The target is a DUF779 domain-containing protein from Curtobacterium: MKSIEALRMPRPGERAIVDALADVAQGESTNALRQQAATMLVAANCGCGCGSFNVSLTEPVPAAAAEEVPTLVSSEPAIEVLPVFSPSGRLASVEVTYFLDEARGVPAPGSLMLGPSG

The starting antibody Fv, numbered sequentially along each chain: VH: EVQLVESGGGLVQPGGSLRLSCAASGFTFSSYDMNWVRQAPGKGLEWVSYIDDDGSTIYYADSVKGRFTISRDNAKNSLYLQMNSLRAEDTAVYYCARSAKVSSNKGTQGSLAYWGQGTLVTVSS VL: DIVMTQSPLSLPVTPGEPASISCRSSQSSPNYYDSRRFDWYLQKPGQSPQLLIYLVSLRLSGVPDRFSGSGSGTDFTLKISRVEAEDVGVYYCMQYISPPTFGQGTRLEIK

In silico complex, binder last:
């Protein structure tokens, strides 16, 4: 995974988006992802303004199951927020896609809804 | 307003070469992955090639590998397709298309939200 | 490469009636996230293609709510609840897991 900066503490918006993903997660992944969020360092992975970031967890924390964590979406602007997990269930990145509009960074969680089921 | 304008199409004989251009405006071109998609007359759409925002990642459809080269010049807001060893089956309208903004580390091809008007390439004796 | 097969290829519809277009992929996705890399495009007569539905079922802003997408696994469907004259054109499905591939197209016409 490439990064465009050194690992740092998450900004409030980056923390909030991972907390929002945990809020919609199912099963044991809710608590796992909350614990992961509390230990994470982040680094932007694109200079494009989309707000996507890589994650490094600084402590042993419970694994999340990717199939238990849905994406978050918006239709206006058209956005998807995608959590990406390592094979060991550790959050590796949060990827933000802007389908139409110019990117405006990490979206506010209140503007998002559950993504479509797969 | 996002605009993509293709140019450089025309009539060429089999085995010949042609270079297509796509001029981009209304967005920060250097931040977006770009694609070429073609459509043979009366036929469906076929994805041709992809290049990421800084040009470091490039993919081709098997039908064009080794013959076509995608490139970009971010200072000129331009996308290019160099087509060599052209064949009759390369006859098509060629579109440039902007991917959705995806900043992920791979899995880099996304929805094609904006398309140009296309430029016609005819390969005929 | 993943082959996308559309049906029907030609779809004459009386205005006001529903239409349904099927798209089937030659391979199932091994994971949840990749299974949703699926779009519908519309190419109106004389125009470039335009994105209509993304992530299986999400309408772009400005797309009427009479359009709906659904599906999972290998089977995807676009429905138009009441066809209008401006819906005429060729509809393409596309998956973009890698490399992107389109279906053959479905020509929707008013009969």
């Amino acid at each position: 995974m490439k990064s465009i900066e050194a690992l740092r503490m998450p900004r409030p918006g980056e923390r909030a988006i991972v907390d929002a993903l945990a809020d919609v997660a199912q099963g044991e992944s809710t608590n796992a992802l909350r614990q992961q969020a509390a230990t994470m360092l982040v680094a932007a992975n694109c200079g494009c303004g989309c707000g996507s970031f890589n994650v490094s967890l600084t402590e042993p924390v419970p694994a999340a199951a990717a199939e238990e964590v849905p994406t978050l979406v918006s239709s206006e602007p058209a956005i998807e927020v995608l959590p990406v997990f390592s094979p060991s269930g550790r959050l590796a990145s949060v990827e933000v896609t802007y389908f139409l509009d110019e990117a405006r960074g990490v979206p506010a969680p209140g503007s998002l809804m559950l993504g479509p089921s797969g | 307003e996002v605009q993509l304008v293709e140019s450089g199409g025309g009539l060429v004989q089999p085995g010949g070469s042609l270079r297509l251009s796509c001029a981009a405006s209304g967005f920060t071109f250097s931040s977006y992955d770009m694609n070429w998609v073609r459509q043979a007359p009366g036929k469906g759409l076929e994805w041709v090639s992809y290049i990421d925002d800084d040009g470091s990642t490039i993919y081709y459809a098997d039908s064009v590998k080794g013959r076509f080269t995608i490139s970009r010049d971010n200072a000129k807001n331009s996308l290019y397709l160099q087509m060599n060893s052209l064949r009759a089956e390369d006859t098509a309208v060629y579109y440039c298309a902007r991917s959705a903004k995806v900043s992920s580390n791979k899995g880099t091809q996304g929805s094609l939200a904006y398309w140009g008007q296309g430029t016609l390439v005819t390969v005929s004796s | 490469d993943i082959v996308m097969t559309q049906s029907p290829l030609s779809l004459p519809v009386t205005p006001g009636e529903p239409a349904s277009i099927s798209c089937r992929s030659s391979q199932s996705s091994p994971n949840y996230y990749d299974s949703r890399r699926f779009d519908w495009y519309l190419q109106k007569p004389g125009q470039s293609p335009q994105l209509l539905i993304y992530l299986v079922s999400l309408r772009l802003s400005g797309v009427p709510d009479r359009f709906s997408g659904s599906g999972s696994g290998t089977d995807f469907t676009l429905k138009i609840s009441r066809v209008e004259a401006e819906d005429v054109g060729v509809y393409y499905c596309m998956q973009y897991i890698s490399p992107p591939t389109f279906g053959q197209g479905t020509r929707l016409e008013i009969k």

All structures and outcomes here are computed predictions, and none has been confirmed by experiment.

## Design 1

The edits are H:serine 56 to threonine and L:serine 57 to phenylalanine, where H: and L: mark the binder's heavy and light chains and target residues carry no prefix. H:Ser56 in CDR-H2 has no consistent contact, and L:Ser57 in CDR-L2 grazes Pro116.

The design ranks worse, so the start remains the incumbent, the best design so far. The complex cannot be modelled reliably, leaving the cause unknown.

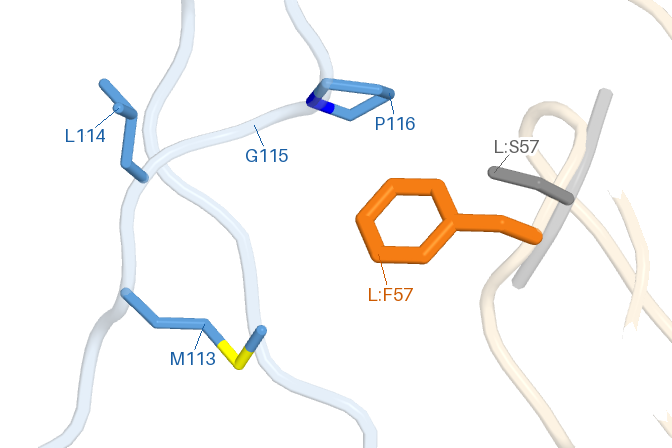
L:serine 57 to phenylalanine is shown near Gly115 and Pro116, with the old side chain gray, the new one orange and the target blue. The close-ups each come from a single predicted structure, whose polar contacts are dashed; some don't hold up in repeat predictions, and the text doesn't count them.

## Design 2

This design changes H:alanine 113 to glycine and L:tyrosine 33 to glutamine. H:Ala113 in CDR-H3 brushes Phe99 and Leu100. L:Tyr33 in CDR-L1 hydrogen-bonds to the backbones of Ala66 and Val69 and lies against Ala66, Thr71, Leu82 and Pro83.

It ranks about level with the incumbent and is not kept. L:Gln33 retains only Leu82, and H:Gly113 grazes Leu100. The contacts do not explain why losing so much costs so little.

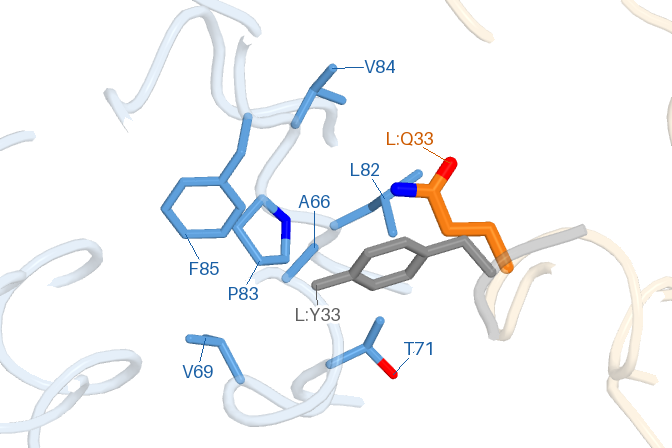
L:tyrosine 33 to glutamine appears with Ala66, Val69 and Leu82.

## Design 3

The edits are H:lysine 101 to histidine, H:serine 103 to asparagine and L:serine 35 to tryptophan. In CDR-H3, H:Lys101 touches Cys48, Cys50 and Ala103 and hydrogen-bonds to the Cys48 and Tyr98 backbones, while H:Ser103 touches Cys46 and bonds to Ser52. L:Ser35 in CDR-L1 has no regular partner.

The result ranks better and becomes the incumbent. H:His101 keeps both hydrogen bonds and trades Cys50 for packing against Tyr98, H:Asn103 bonds to Asn45 and Glu95, and L:Trp35 covers Pro116, Ser117 and Gly118. Added ring packing and amide hydrogen bonds may both contribute.

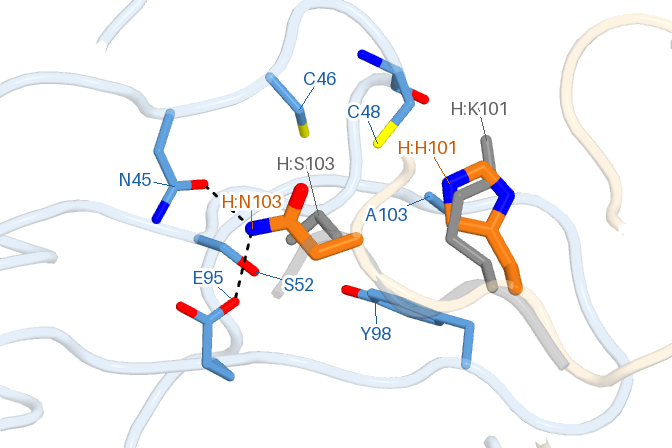
H:lysine 101 to histidine and H:serine 103 to asparagine are drawn with Asn45, Cys48, Glu95 and Tyr98.

## Design 4

Next come H:alanine 100 to proline, H:asparagine 103 to proline and L:tryptophan 35 to alanine. H:Ala100 in CDR-H3 rests on Phe99, H:Asn103 bonds to Asn45 and Glu95, and L:Trp35 covers Pro116 through Gly118.

The ranking is essentially unchanged, and the incumbent stays. L:Ala35 loses contact, but H:Pro100 adds Thr97 and H:Pro103 meets Met1, Cys46 and Ser52. Neighboring H:Ser104 now bonds to Glu95, so gains may offset losses.

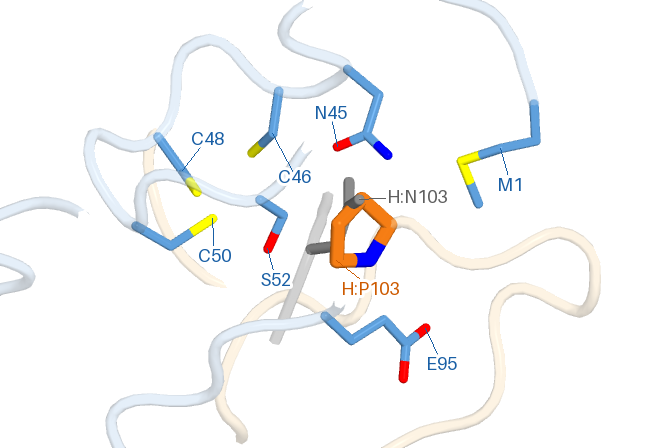
H:asparagine 103 to proline is shown with Met1, Cys46 and Ser52.

## Design 5

Both edits lie in CDR-L1: L:tyrosine 33 to leucine and L:arginine 36 to leucine. The tyrosine bonds to the Ala66 and Val69 backbones, and the arginine leans on Pro116.

This design ranks far worse and is dropped. No dependable placement on the target emerges. Removing two polar side chains may unsettle the loop's fit, but neither edit is isolated.

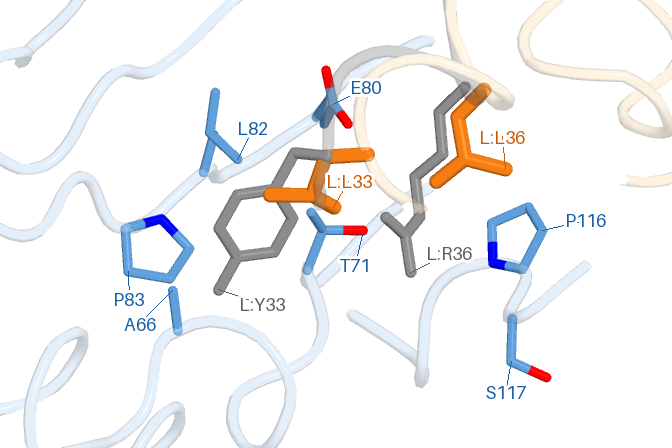
L:tyrosine 33 to leucine and L:arginine 36 to leucine appear with Ala66, Thr71 and Pro116.

## Design 6

Here the edits are H:histidine 101 to isoleucine and H:asparagine 103 to tyrosine. The histidine sits against Cys48, Tyr98 and Ala103, and the asparagine bonds to Asn45 and Glu95.

The pair ranks worse and is discarded. H:Ile101 makes only glancing contacts, and H:Tyr103 keeps just Cys46. The likely cost is the loss of hydrogen bonds at both positions, along with the histidine's packing.

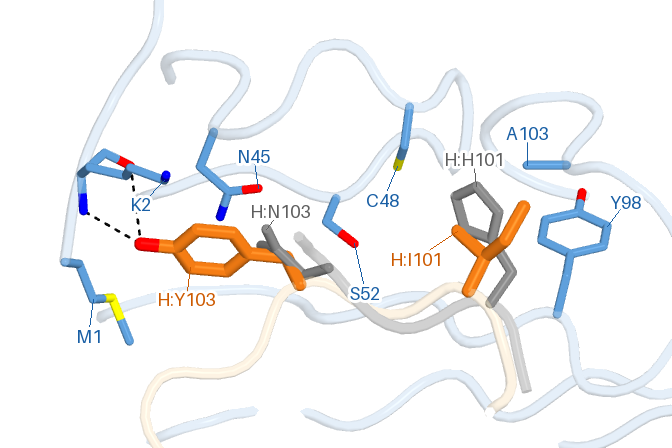
H:histidine 101 to isoleucine and H:asparagine 103 to tyrosine are drawn with Asn45, Cys48 and Tyr98.

## Design 7

This design returns H:asparagine 103 to serine and changes L:tyrosine 32 to phenylalanine. H:Asn103 engages Asn45, Cys46 and Glu95, while L:Tyr32 in CDR-L1 lies on the helical residues Ala66 and Glu67.

It ranks worse, and the incumbent holds. L:Phe32 preserves its contacts, whereas H:Ser103 only skims the target. The shorter serine's lost hydrogen bonds seem the likelier cause, although the missing tyrosine hydroxyl could matter.

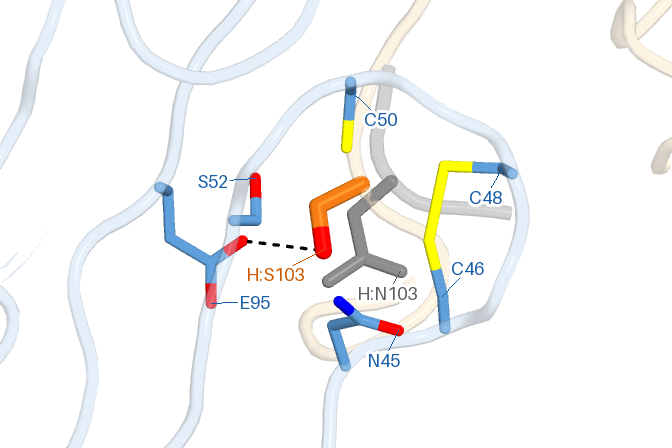
H:asparagine 103 to serine is shown with Asn45, Ser52 and Glu95.

## Design 8

The edits are H:asparagine 103 to arginine and H:serine 111 to arginine, both in CDR-H3. The asparagine bonds to Asn45 and Glu95, and the serine touches Phe99.

Ranking worse, the design is set aside. H:Arg103 lies along Cys46 and Cys48 without forming a salt bridge to Glu95, and H:Arg111 still meets Phe99. The long side chains may fit too poorly to make use of their charge.

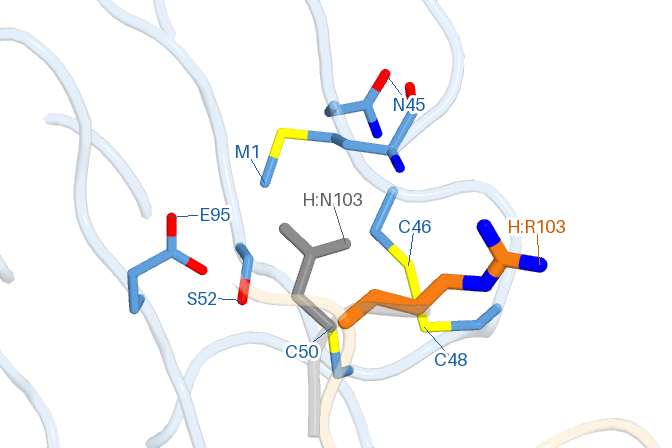
H:asparagine 103 to arginine appears with Cys46, Cys48 and Glu95.

## Design 9

Adjacent residues change: H:asparagine 103 to lysine and H:serine 104 to tyrosine. The first bonds to Asn45 and Glu95, and the second brushes Cys46 and Cys48.

The outcome is a worse ranking, and neither edit is kept. H:Tyr104 gains packing against Ala44 and Asn54 and a hydrogen bond to Asn54, but H:Lys103 only grazes Cys46. The new contacts apparently do not repay the lost ones.

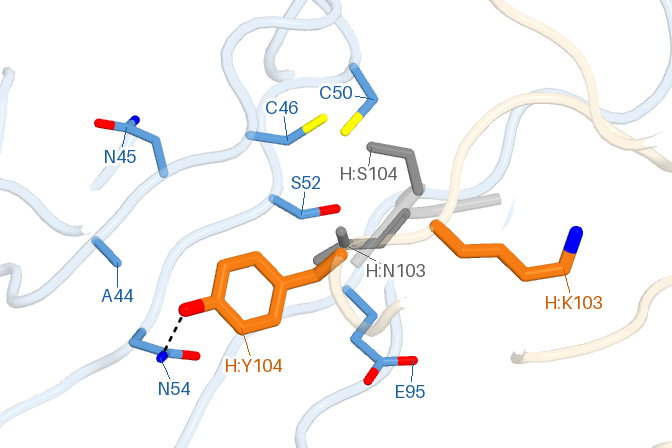
H:asparagine 103 to lysine and H:serine 104 to tyrosine are drawn with Ala44, Cys46 and Asn54.

## Design 10

This design combines H:serine 111 to tryptophan with L:tyrosine 33 to arginine. The serine touches Phe99, and the tyrosine nestles among Ala66, Thr71, Leu82 and Pro83.

It ranks far worse and is dropped. Without a reliable model of the complex, crowding at Phe99 and a charge beside nonpolar Leu82 are only possible explanations.

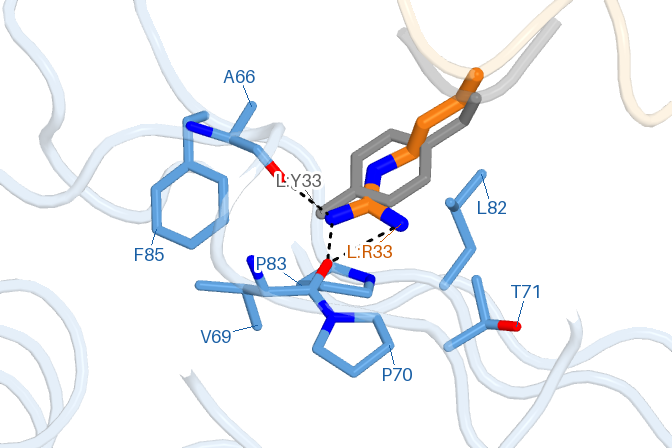
L:tyrosine 33 to arginine is shown with Ala66, Leu82 and Pro83.

## Design 11

The edits are H:alanine 100 to valine, H:serine 111 to asparagine and L:tyrosine 33 to phenylalanine. Both heavy-chain residues touch Phe99, and the tyrosine bonds to the Ala66 and Val69 backbones.

The incumbent stays, as this design ranks far worse. Its position on the target is uncertain. Phenylalanine lacks the bonding hydroxyl, but design 2 loses those bonds without clear penalty, so larger residues around Phe99 may share the blame.

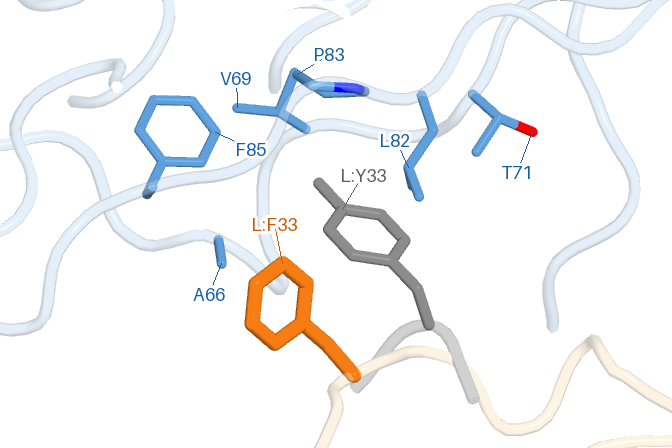
L:tyrosine 33 to phenylalanine appears with Ala66, Val69 and Leu82.

## Design 12

In CDR-L2, the edits are L:leucine 55 to serine and L:arginine 59 to glycine. The leucine presses against Glu80 and Phe99, while the arginine just reaches Ser75.

Together they rank worse and are discarded. L:Ser55 hydrogen-bonds to Glu80 but leaves Phe99, and L:Arg37 loses its salt bridge to Glu80. The new bond probably cannot replace both nonpolar packing and an ion pair.

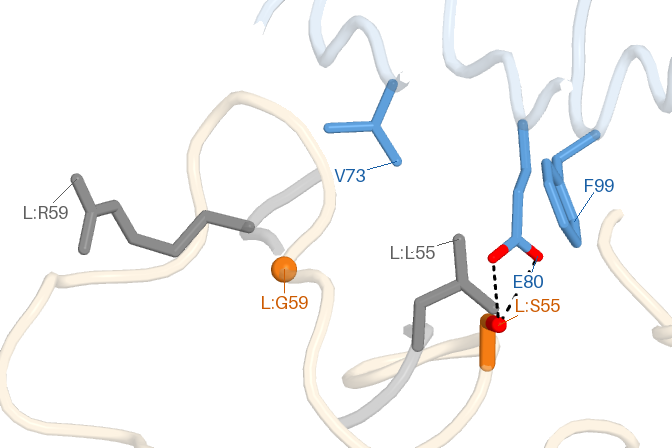
L:leucine 55 to serine and L:arginine 59 to glycine are drawn with Val73, Glu80 and Phe99.

## Design 13

This design changes H:aspartate 54 to serine and H:alanine 100 to proline. H:Asp54 in CDR-H2 makes no lasting contact, and H:Ala100 rests on Phe99.

It ranks better, and both edits carry forward. H:Ser54 remains unengaged and H:Pro100 still meets Phe99, so the contacts offer no explanation. Proline may stiffen CDR-H3, or removing a negative charge may suit this acidic target.

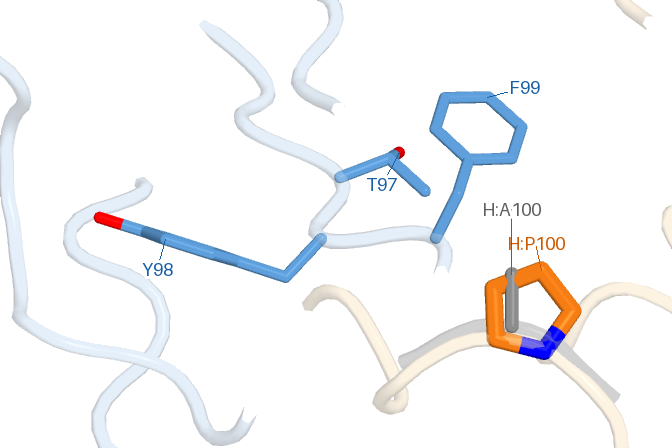
H:alanine 100 to proline is shown with Thr97, Tyr98 and Phe99.

## Design 14

The edits are H:aspartate 52 to serine and H:asparagine 105 to aspartate. H:Asp52 in CDR-H2 has no consistent partner, and H:Asn105 in CDR-H3 grazes Lys2.

A better ranking makes this the new incumbent. H:Asp105 now sits against Lys2, while H:Ser52 remains unengaged. Moving a negative charge toward the lysine plausibly helps, although no salt bridge is predicted.

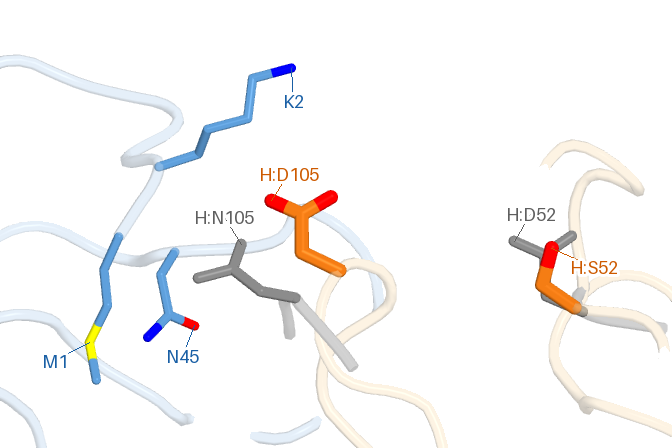
H:asparagine 105 to aspartate and H:aspartate 52 to serine appear with Met1, Lys2 and Asn45.

## Design 15

Next come H:tyrosine 32 to lysine and L:arginine 36 to glutamine. H:Tyr32 in CDR-H1 brushes Asp101 and Glu102, and in this incumbent L:Arg36 bonds to the Pro116 backbone.

The design ranks better and takes over. H:Lys32 forms a salt bridge with Glu102, and L:Gln36 keeps the backbone bond while adding packing against Pro116. These gains seem to outweigh H:His101 losing its hydrogen bonds to Cys48 and Tyr98.

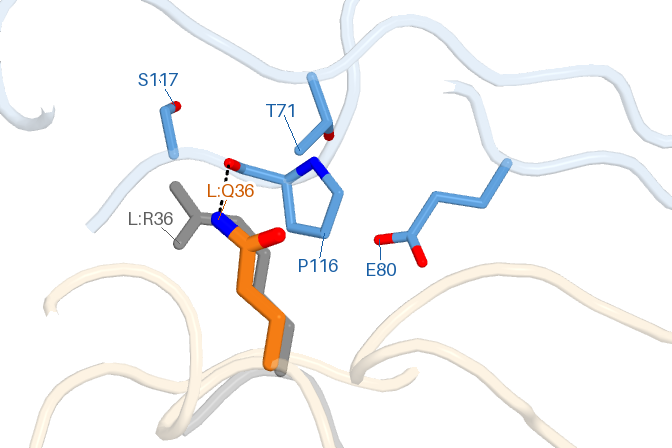
L:arginine 36 to glutamine is drawn with Thr71, Glu80 and Pro116.

## Design 16

The edits are H:asparagine 103 to valine and L:tyrosine 33 to lysine. By now H:Asn103 only skims Glu95, whereas L:Tyr33 retains all its starting contacts.

This pair ranks worse and is not kept. H:Val103 touches Cys46. L:Lys33 bonds to the Val69 backbone and lies along Pro70, Thr71 and Leu82, but loses Ala66 and Pro83. A flexible, charged chain may suit this largely nonpolar site poorly.

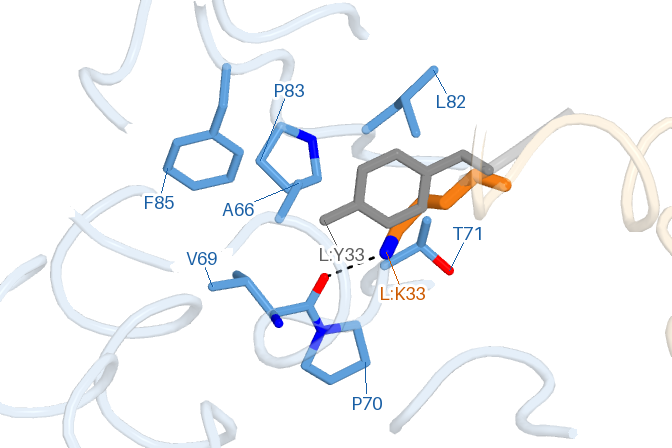
L:tyrosine 33 to lysine is shown with Val69, Pro70, Thr71 and Leu82.

## What the target favors

Design 15 is the overall best, ranking far better than the start with a confidently predicted interface: VH: EVQLVESGGGLVQPGGSLRLSCAASGFTFSSKDMNWVRQAPGKGLEWVSYISDSGSTIYYADSVKGRFTISRDNAKNSLYLQMNSLRAEDTAVYYCARSPHVNSDKGTQGSLAYWGQGTLVTVSS VL: DIVMTQSPLSLPVTPGEPASISCRSSQSSPNYYDWQRFDWYLQKPGQSPQLLIYLVSLRLSGVPDRFSGSGSGTDFTLKISRVEAEDVGVYYCMQYISPPTFGQGTRLEIK

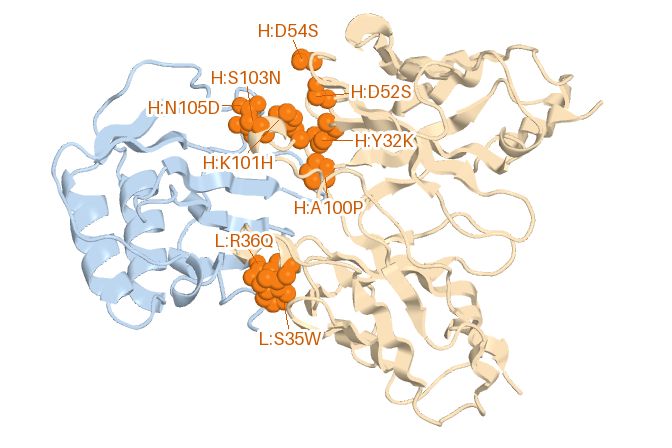
The final complex shows the target in pale blue, the binder in pale orange and side chains that differ from the start as orange spheres.

The predictions favor close packing around Phe99 and Leu100, supplied by H:Pro100, H:Tyr114, L:Tyr54, L:Leu55, L:Leu60 and the small H:Ser111. In CDR-L1 they favor aromatic rings: L:Tyr32 on Ala66 and Glu67, L:Tyr33 combining packing with backbone hydrogen bonds, and L:Trp35 over Pro116 through Gly118, beside the amide of L:Gln36. Designs 2 and 4 suggest that neither L:Tyr33 nor L:Trp35 is indispensable.

Charged target residues are best met with opposite charges: H:Lys32 at Glu102, H:Lys106 at Glu95, L:Arg37 at Glu80 and H:Asp105 near Lys2. Near the Cys46 and Cys48 loop, the favored combination is H:His101 with H:Asn103, although a design with H:Pro103 holds level.

Because every design combines edits, cautions about single residues are inferences. The predictions discourage enlarging H:Ser111, shrinking L:Leu55, replacing H:Asn103 with serine, valine, tyrosine or a long basic residue, and replacing L:Tyr33 with a basic or purely nonpolar side chain.